Engineer: The target is an MGMT family protein from unclassified Paenibacillus, and the binder is an antibody Fv. Residues are numbered sequentially along each chain.
Target sequence: MQPFTRRAVAVIRSIPAGKVMTYAQIAEAAGSRRGARQVVRILHSLSESQRLPWHRVVDAQGRLVIADEEARFTQRIRLLEEGVEVGADDRIDLATYRHFPDVPLPEDAPPEDALPDELDDDEI
Starting heavy (H:) and light (L:) chains: VH: EVQLVESGGGLVQPGGSLRLSCAASGYTFSSNIMNWVRQAPGKGLEWVGMIRPSSGATRYNQKFKDRFTISVDKSKNTLYLQMNSLRAEDTAVYYCARAMDTGESDVFDYWGQGTLVTVSS VL: DIQMTQSPSSLSASVGDRVTITCRASKTVFRFLAWYQQKPGKAPKLLIYSASTLQSGVPSRFSGSGSGTDFTLTISSLQPEDFATYYCQQDFETPWTFGQGTKVEIK

This is the structural model for those sequences.
């Protein structure tokens, strides 16, 4: 498992019930501000096997954006069960529900943002 | 007011070389990934490649690998595209474009007016 | 490379019409999808990014929907200034790729 993937999995697993994080937040906490695509791949490939709370991840506007309708409905229900209000438009108020992890940046983070799609995800 | 202004287009023979410039202003040049995109006459858009000005890191559409080189001069806030071994199918309007800096999207929020490159035998 | 296919290639419409344009990706691009408007002799203008987020300064009659492989741009009430060519673009995986374009013409 690549170092970014290991850190992203740990960040996702750390999201408390009743809170959410965005794809970009997870990527930044894992060491790359440009790693949102890799976070999407991690959630798609590893959520089941790693038992990730994938339902607690939303987009930058607080929207539930999973393409599969059944999974998106499941996400909505799990969030409601945890006390997260989800609007009829599948939107969550990030001011109320966003989690901010207290995780130090990794020492091996790139000096600046990497180019998009630079992170290796072949091992997912 | 972000401005991107391309220059250096013109008529060139097949096998020739040309360097395009893109002068950027109205924002911190090193903050955004910069792109080259081309459009052949009457055709759609084609991504050429990108550069992060702060590090010089580049990524290219494999189609142009080895013929085209993207670079920057940070002191002049200028993006360059060096094109070598030009072919007739390289005839296009070439745009420079700035990628958004949102962390979740790298699509192009500002474009230059374009500069025409004509490769004619 | 991810191929982006737009439909239709062109359409004719009247002012006030509801217009829909579709874009299909050859593999999932999740929500990494943008829409651009281009008028003759001009550079493209960003309308929508992240599938459904409206760019600042773009009229609310434009909306985007979809995720995965199937995306739609909707113009709820076509205006005279909306006659243009529209392109989708994925930004999930390099090379970034565009649809072939959809020309919206006056009926």
């Amino acid at each position: 498992m690549q170092p970014f993937t290991r850190r992203a999995v740990a960040v996702i697993r750390s999201i408390p019930a009743g809170k959410v994080m965005t794809y970009a937040q997870i990527a930044e906490a894992a060491g790359s501000r440009r790693g949102a695509r890799q976070v999407v791949r991690i959630l798609h490939s590893l959520s089941e096997s790693q038992r990730l709370p994938w339902h607690r991840v939303v987009d930058a506007q607080g929207r539930l954006v999973i393409a599969d309708e059944e999974a998106r409905f499941t996400q909505r229900i799990r969030l409601l069960e945890e006390g997260v209000e989800v609007g009829a438009d599948d939107r969550i108020d990030l001011a109320t529900y966003r989690h901010f992890p207290d995780v130090p940046l990794p020492e091996d983070a790139p000096p600046e943002d990497a180019l998009p799609d630079e992170l290796d995800d072949d091992e997912i | 007011e972000v401005q991107l202004v391309e220059s250096g287009g013109g008529l060139v023979q097949p096998g020739g070389s040309l360097r395009l410039s893109c002068a950027a202003s109205g924002y911190t040049f090193s903050s955004n990934i910069m792109n080259w995109v081309r459009q052949a006459p009457g055709k759609g858009l084609e991504w050429v490649g990108m550069i992060r000005p702060s590090s010089g890191a580049t990524r290219y559409n494999q189609k142009f690998k080895d013929r085209f080189t993207i670079s920057v001069d940070k002191s002049k806030n200028t993006l360059y595209l060096q094109m070598n071994s030009l072919r007739a199918e390289d005839t296009a309007v070439y745009y420079c474009a700035r990628a958004m800096d949102t962390g979740e999207s790298d699509v192009f929020d500002y474009w230059g007016q374009g500069t025409l490159v004509t490769v004619s035998s | 490379d991810i191929q982006m296919t737009q439909s239709p290639s062109s359409l004719s419409a009247s002012v006030g019409d509801r217009v829909t344009i579709t874009c299909r990706a050859s593999k999932t691009v999740f929500r990494f999808l943008a829409w651009y408007q281009q008028k003759p002799g001009k550079a493209p203008k960003l309308l929508i990014y992240s599938a459904s987020t409206l760019q600042s300064g773009v009229p609310s009659r434009f909306s985007g929907s979809g995720s995965g492989t199937d995306f739609t741009l909707t113009i709820s009430s076509l205006q005279p200034e909306d006659f243009a060519t529209y392109y989708c673009q994925q930004d999930f995986e390099t090379p970034w790729t565009f649809g072939q374009g959809t020309k919206v013409e006056i009926k």
Every structure and binding effect we discuss is computed, not measured in a laboratory. The first mutant is H:G103E, in CDR-H3. How does it compare with the starting template?

Analyst: It is predicted to bind more weakly, so the template stays. H:Gly103 makes only marginal contact with the target around Ala24 and Arg33. H:Glu103 packs against target Ala24 and forms a salt bridge with target Arg33, but it also sits near target Glu28, a like charge. Meanwhile H:Asp101 loses its own salt bridge with Arg33. The new charge probably replaces an existing attraction more than it adds one.

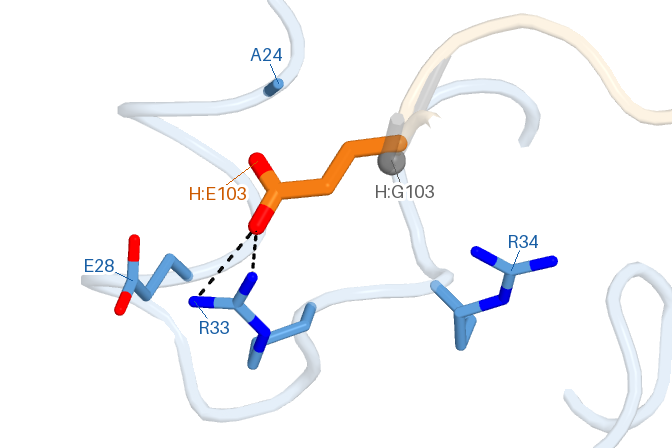
Close-up of H:G103E with target residues Ala24, Glu28, Arg33 and Arg34. In every panel, a dashed line is a polar contact in that particular model; the text goes by what most predictions agree on, which may be fewer bonds.

Engineer: What does the opposite charge do there, in H:G103R?

Analyst: This mutant also ranks lower, and the template is unchanged. H:Arg103 packs on target Ala24 and pairs with target Glu28, but now the like charge nearby is target Arg33. Away from the change, L:Thr53 loses a hydrogen bond to target Gln61. With acid and base side by side on the target, either charge at 103 likely meets repulsion as well as attraction.

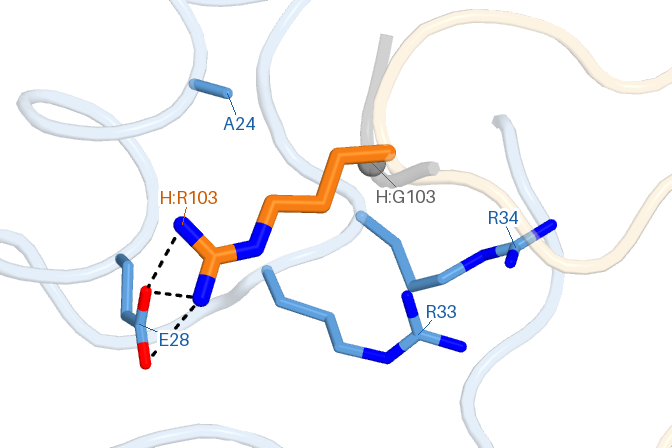
Close-up of H:G103R with target residues Ala24, Glu28, Arg33 and Arg34.

Engineer: Next is a pair in the same loop, H:E104D/D106S. In the template, H:Glu104 hydrogen-bonds to the backbone of target Tyr23, Ala24 and Ala60, while H:Asp106 forms salt bridges with target Arg34 and Arg37 and packs on Pro116.

Analyst: The pair is predicted to be strongly deleterious and is not kept. The model no longer places the complex reliably, so there are no new contacts to interpret. Shortening Glu104 may pull its acid group away from its partners, and Ser106 gives up a negative charge facing two arginines, but this mutant cannot separate the two effects.

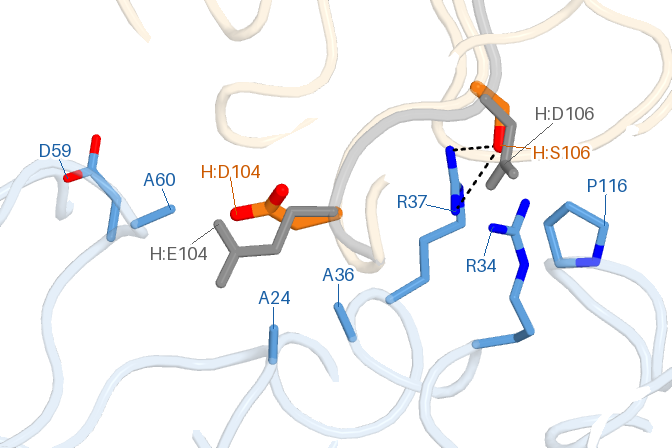
Close-up of H:E104D/D106S with target residues Ala24, Arg34, Ala36, Arg37, Asp59, Ala60 and Pro116.

Engineer: And H:D101E/G103W? H:Asp101 holds salt bridges with target Arg33 and Arg34.

Analyst: Predicted binding is severely impaired, and the template stands. Again the binding pose is uncertain. Glu101 keeps the negative charge, so charge alone does not account for the drop; the large Trp103 may not fit where glycine did. That remains a guess, since the changes came together.

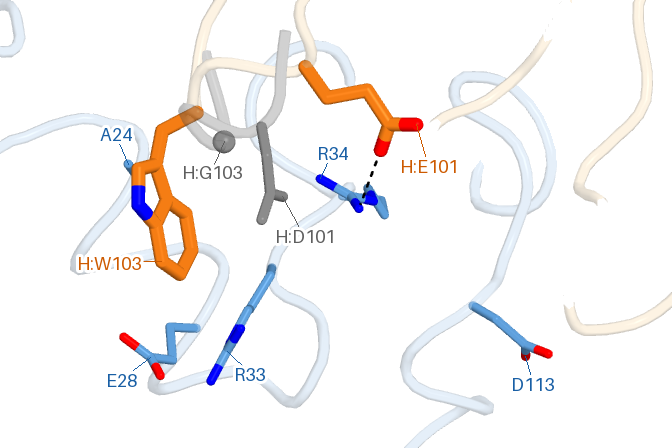
Close-up of H:D101E/G103W with target residues Ala24, Glu28, Arg33, Arg34 and Asp113.

Engineer: Moving to CDR-L1, the mutant is L:R31F/F32W. L:Arg31 packs on target Val65, and L:Phe32 on target Arg37 and Val40.

Analyst: This pair is expected to enhance affinity by a large margin, and it becomes the new template. L:Phe31 keeps Val65 and adds target Tyr23 and Asp59; L:Trp32 keeps Arg37 and Val40 and adds Ala36. Elsewhere, H:Ser54 gains a hydrogen bond to target Asp113. Exchanging a charged side chain for an aromatic one beside Val65 and Tyr23 plausibly helps, though the pair does not show how much each change contributes.

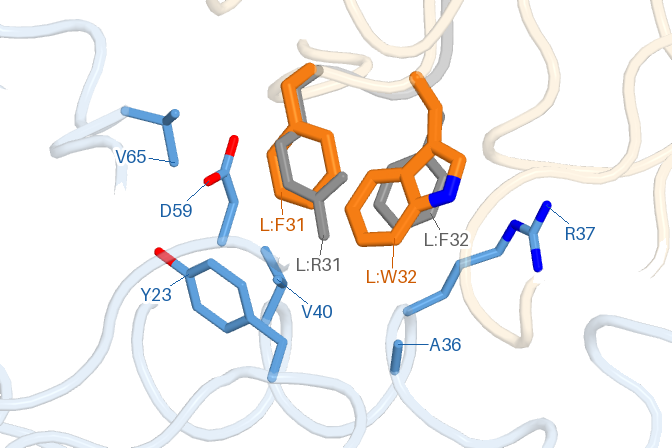
Close-up of L:R31F/F32W with target residues Tyr23, Ala36, Arg37, Val40, Asp59 and Val65.

Engineer: From that template, consider L:W32D/D91W. L:Asp91, in CDR-L3, makes a salt bridge and a backbone hydrogen bond to target Arg37.

Analyst: It ranks far lower, so both changes are dropped. The model has no dependable pose for it. One plausible cost is the loss of Asp91's negative charge opposite Arg37, along with the aromatic ring at 32. Which matters more is unresolved.

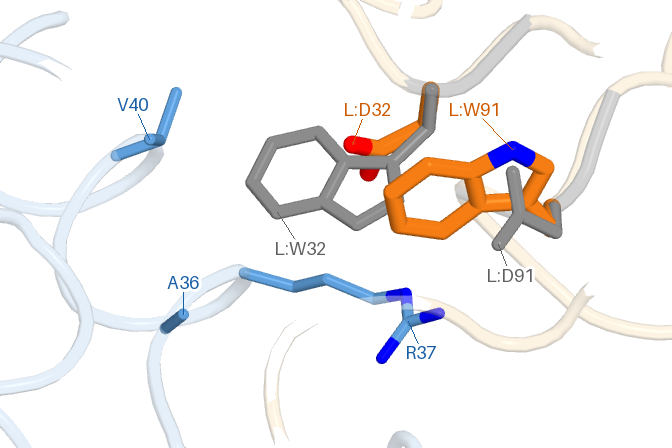
L:W32D/D91W laid onto the earlier design's pose, with target residues Ala36, Arg37 and Val40.

Engineer: What about L:W32A/S52E? L:Ser52, in CDR-L2, hydrogen-bonds to target Arg63.

Analyst: A large loss of binding is predicted, and the template is retained. The pose is unreliable here too. Glu52 would bring a negative charge toward Arg63, which should not hurt in itself, so the small Ala32, with no ring to cover Arg37 and Val40, is the likelier weakness. The pairing leaves that unproven.

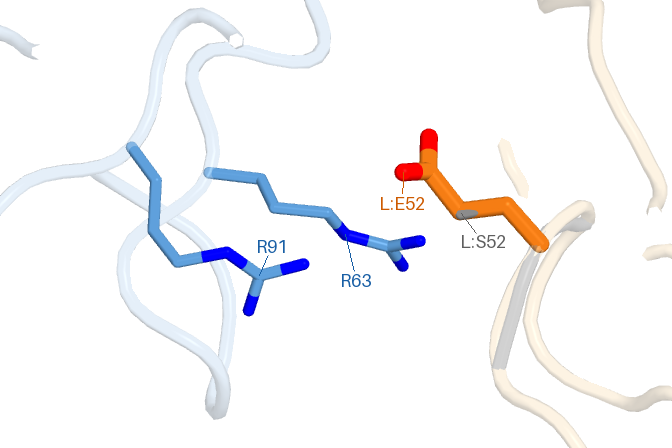
L:S52E laid onto the earlier design's pose, with target residues Arg63 and Arg91.

Engineer: Now H:S105D/L:W32F, which returns L:32 to phenylalanine and puts an acid in CDR-H3, where H:Ser105 makes slight contact with target Arg37.

Analyst: The mutant is predicted to be neutral, and the template does not change. L:Phe32 still packs on Arg37 and Val40 but gives up Ala36. H:Asp105 stays at the margin, near Arg37 and Gln61. H:Glu104 picks up contacts with target Tyr23 and Asp59, while H:Arg59 loses its salt bridge with target Asp117. These gains and losses may roughly cancel.

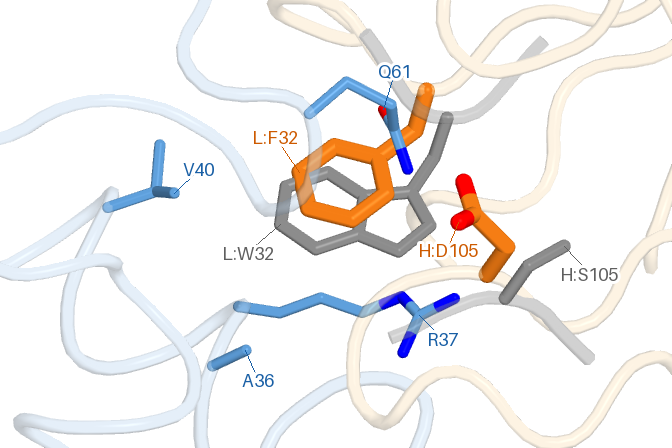
Close-up of H:S105D/L:W32F with target residues Ala36, Arg37, Val40 and Gln61.

Engineer: In L:F30M/W32Y, both changes are in CDR-L1. L:Phe30 packs on target Val40 and His44.

Analyst: Predicted binding falls sharply, so the template holds. Yet Met30 still touches Val40 and His44, and Tyr32 still covers Arg37 and Val40, missing only Ala36. L:Phe92 also loses its packing on Arg37. These contacts do not explain so large a drop.

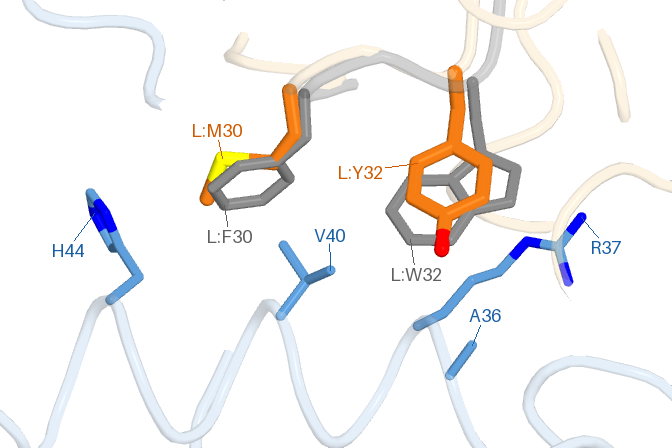
Close-up of L:F30M/W32Y with target residues Ala36, Arg37, Val40 and His44.

Engineer: How does H:R59N/S105R fare? H:Arg59, in CDR-H2, packs on target Leu115 and forms a salt bridge with target Asp117.

Analyst: It is expected to reduce affinity, and neither change is carried forward. Asn59 only grazes Leu115 and Pro116 and has no charge to pair with Asp117, which is the likeliest reason. Arg105 stays peripheral, near Arg37. H:Asp101 also loses its salt bridge with Arg34, so Arg105 cannot be cleared of blame.

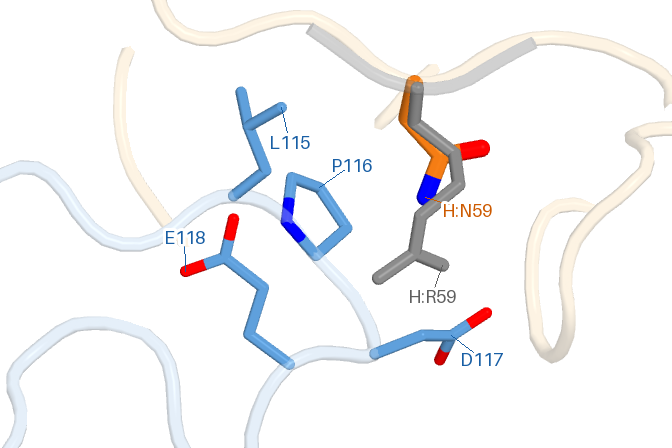
Close-up of H:R59N with target residues Leu115, Pro116, Asp117 and Glu118.

Engineer: H:D106S now appears alone. In this template H:Asp106 pairs with target Arg37 and packs on Pro116.

Analyst: No real difference is predicted, so the template remains. Ser106 swaps the salt bridge for a hydrogen bond to Arg37 and loses the Pro116 packing. That polar link may be enough to compensate. It also hints that E104D was the more harmful half of the earlier pair, although that pair was tried on a different template.

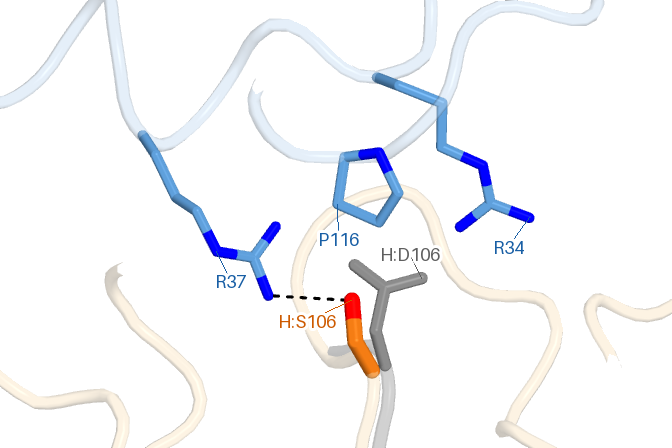
Close-up of H:D106S with target residues Arg34, Arg37 and Pro116.

Engineer: Then H:R52Q in CDR-H2. H:Arg52 hydrogen-bonds to the backbone of target Asp113 and Ala114, packs on Asp113, and lies near target Arg34.

Analyst: This change is predicted to be beneficial and is carried into a new template. Gln52 keeps its packing on Asp113 but loses the hydrogen bonds. H:Ile33 now packs on Arg34. Removing a positive charge from beside Arg34 probably outweighs the lost bonds.

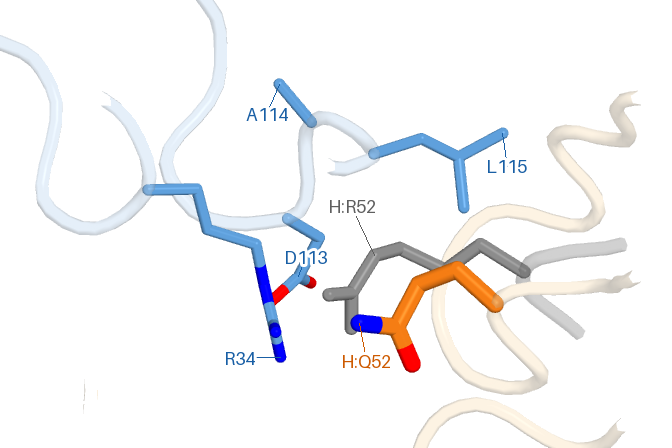
Close-up of H:R52Q with target residues Arg34, Asp113, Ala114 and Leu115.

Engineer: On that template, H:G103R/E104T revisits two CDR-H3 positions.

Analyst: It ranks level with the template, which is kept. Arg103 packs on Ala24 and pairs with Glu28. Thr104 loses the side-chain hydrogen bonds to the backbone of Ala24 and Ala60 and the packing around them, keeping only a backbone hydrogen bond to Arg37. The new salt bridge may offset those losses, but the pair cannot show it.

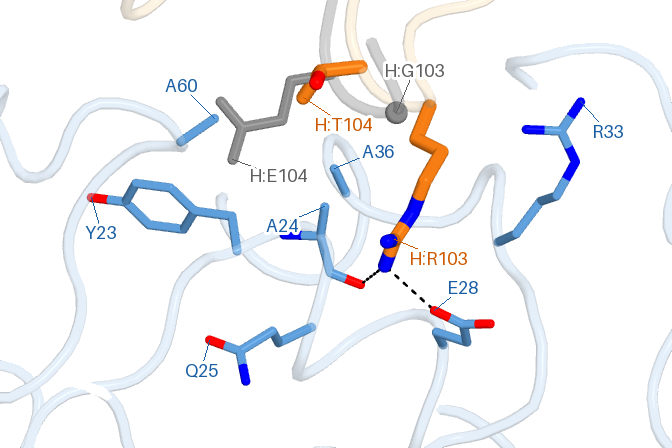
Close-up of H:G103R/E104T with target residues Tyr23, Ala24, Gln25, Glu28, Arg33, Ala36 and Ala60.

Engineer: Next, H:T58W/L:W32F joins a CDR-H2 change to the phenylalanine already seen at L:32. H:Thr58 is at the edge of target Leu115.

Analyst: The mutant is predicted to improve binding, and both changes enter the template. Trp58 still only skims Leu115. L:Phe32 keeps Arg37 and Val40 without Ala36, L:Phe31 adds packing on Val40, and H:Glu104 regains a hydrogen bond to the backbone of Tyr23. The contacts give no clear reason for the gain, and credit cannot be divided.

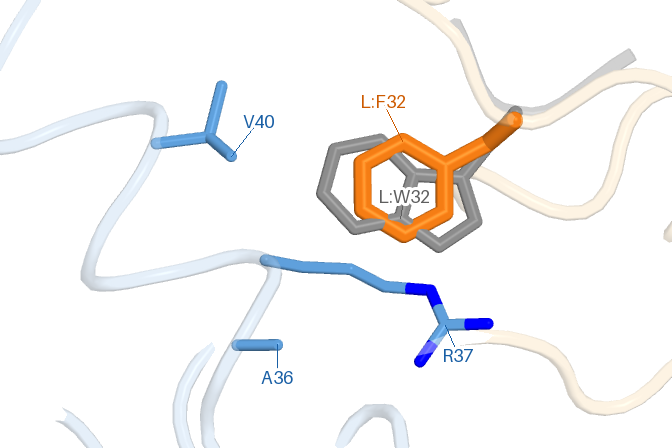
Close-up of L:W32F with target residues Ala36, Arg37 and Val40.

Engineer: What if two neighboring rings go, in L:F30L/F31L? L:Phe30 packs on Val40 and His44; L:Phe31 on Tyr23, Val40, Asp59 and Val65.

Analyst: Binding is predicted to be much weaker, and the template survives. No trustworthy pose emerges. Leucine is still greasy, so the loss suggests that aromatic size matters here, not just hydrophobicity. Which ring matters more stays open.

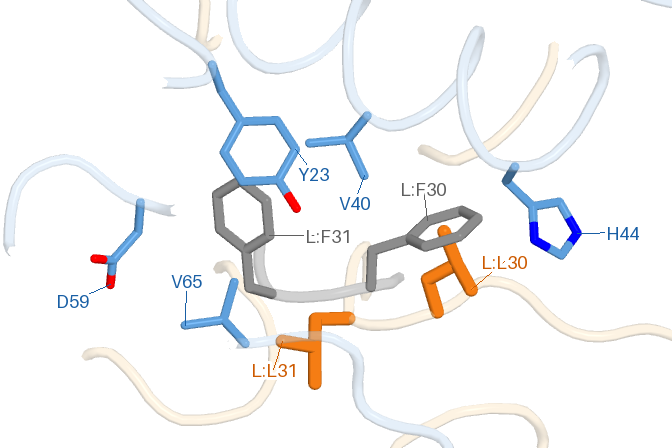
Close-up of L:F30L/F31L with target residues Tyr23, Val40, His44, Asp59 and Val65.

Engineer: And L:F92P, in CDR-L3? L:Phe92 packs on target Arg37 and Arg41 and has a backbone hydrogen bond to Arg37.

Analyst: It ranks lower, leaving the template as it was. Pro92 keeps the backbone hydrogen bond to Arg37 and gains one to Arg41, but the packing on both arginines disappears. As a single change, it points to the lost aromatic ring as the likely cause.

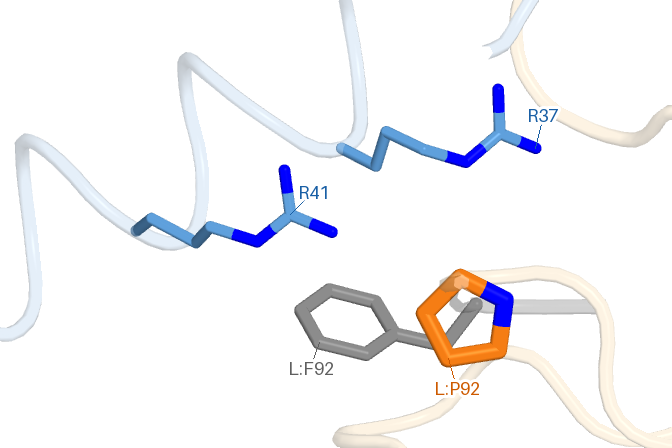
Close-up of L:F92P with target residues Arg37 and Arg41.

Engineer: H:Q52R/L:W96Y puts arginine back at H:52 and alters L:Trp96, which packs on target Pro116.

Analyst: The mutant is predicted to impair binding, and the template is kept. Arg52 recovers its hydrogen bonds to the backbone of Asp113 and Ala114, but again lies close to Arg34. Tyr96 has only a loose hold on Pro116. The renewed like charge fits the earlier gain from R52Q, though Tyr96 may share the blame.

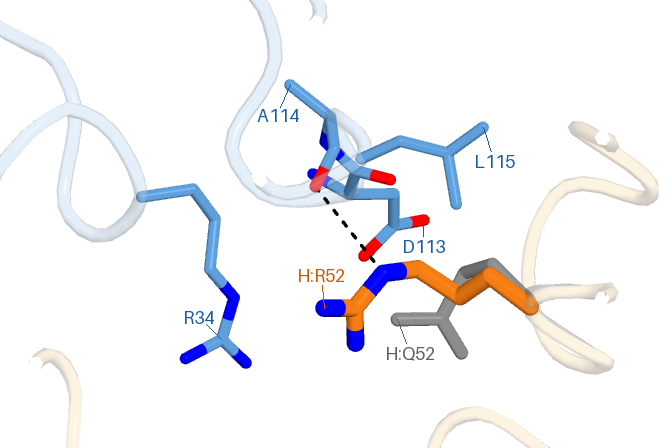
Close-up of H:Q52R with target residues Arg34, Asp113, Ala114 and Leu115.

Engineer: Which design finishes on top?

Analyst: The mutant that brought in H:T58W/L:W32F. Relative to the start it carries H:R52Q, H:T58W and L:R31F, with L:32 back to its original phenylalanine. It is predicted to bind far more tightly than the starting design.
Final heavy and light chains: VH: EVQLVESGGGLVQPGGSLRLSCAASGYTFSSNIMNWVRQAPGKGLEWVGMIQPSSGAWRYNQKFKDRFTISVDKSKNTLYLQMNSLRAEDTAVYYCARAMDTGESDVFDYWGQGTLVTVSS VL: DIQMTQSPSSLSASVGDRVTITCRASKTVFFFLAWYQQKPGKAPKLLIYSASTLQSGVPSRFSGSGSGTDFTLTISSLQPEDFATYYCQQDFETPWTFGQGTKVEIK

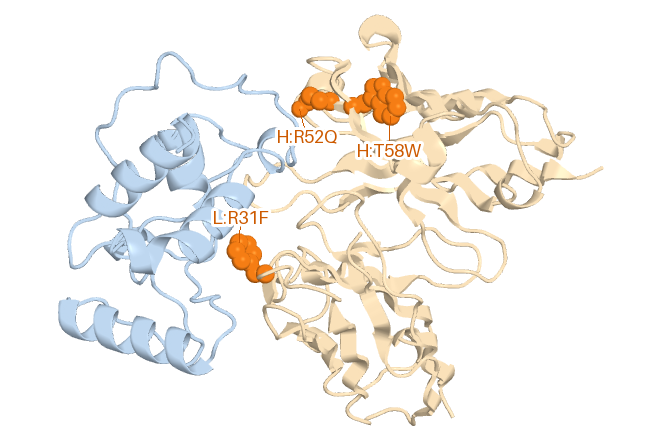
The whole final complex, target pale blue and binder pale orange, with side chains that differ from the start as orange spheres.

Engineer: What does this target want from a binder?

Analyst: The predictions favor aromatic rings in CDR-L1. Phenylalanine at L:30 and L:31 covers Tyr23, Val40, His44 and Val65, and replacing both with leucine is costly. At L:32, Phe and Trp both serve over Arg37 and Val40; Ala, Asp and Tyr appear only in poor pairs, so their individual costs are unknown. L:Phe92 is better supported, because proline alone weakens predicted binding.

The target's arginines, 33, 34 and 37, favor acids opposite them, at H:Asp101 and L:Asp91, though neither was tested alone. H:Asp106 is more forgiving, since serine is tolerated. Avoid placing another positive charge beside Arg34: at H:52, neutral glutamine is preferred to arginine. On the acidic side, H:Arg59 suits Asp117, with some doubt because its replacement came with a second change.

At H:103, glycine is the safer choice. Either charge alone is predicted to hurt, although arginine is tolerated alongside E104T. H:Glu104 reaches the backbone around Ala24 and Ala60, but that same pair shows it is not strictly essential. Finally, the predictions favor keeping H:Ile33, H:Met50 and L:Trp96 against Leu115 and Pro116. The first two were never varied, and the tryptophan was changed only in company.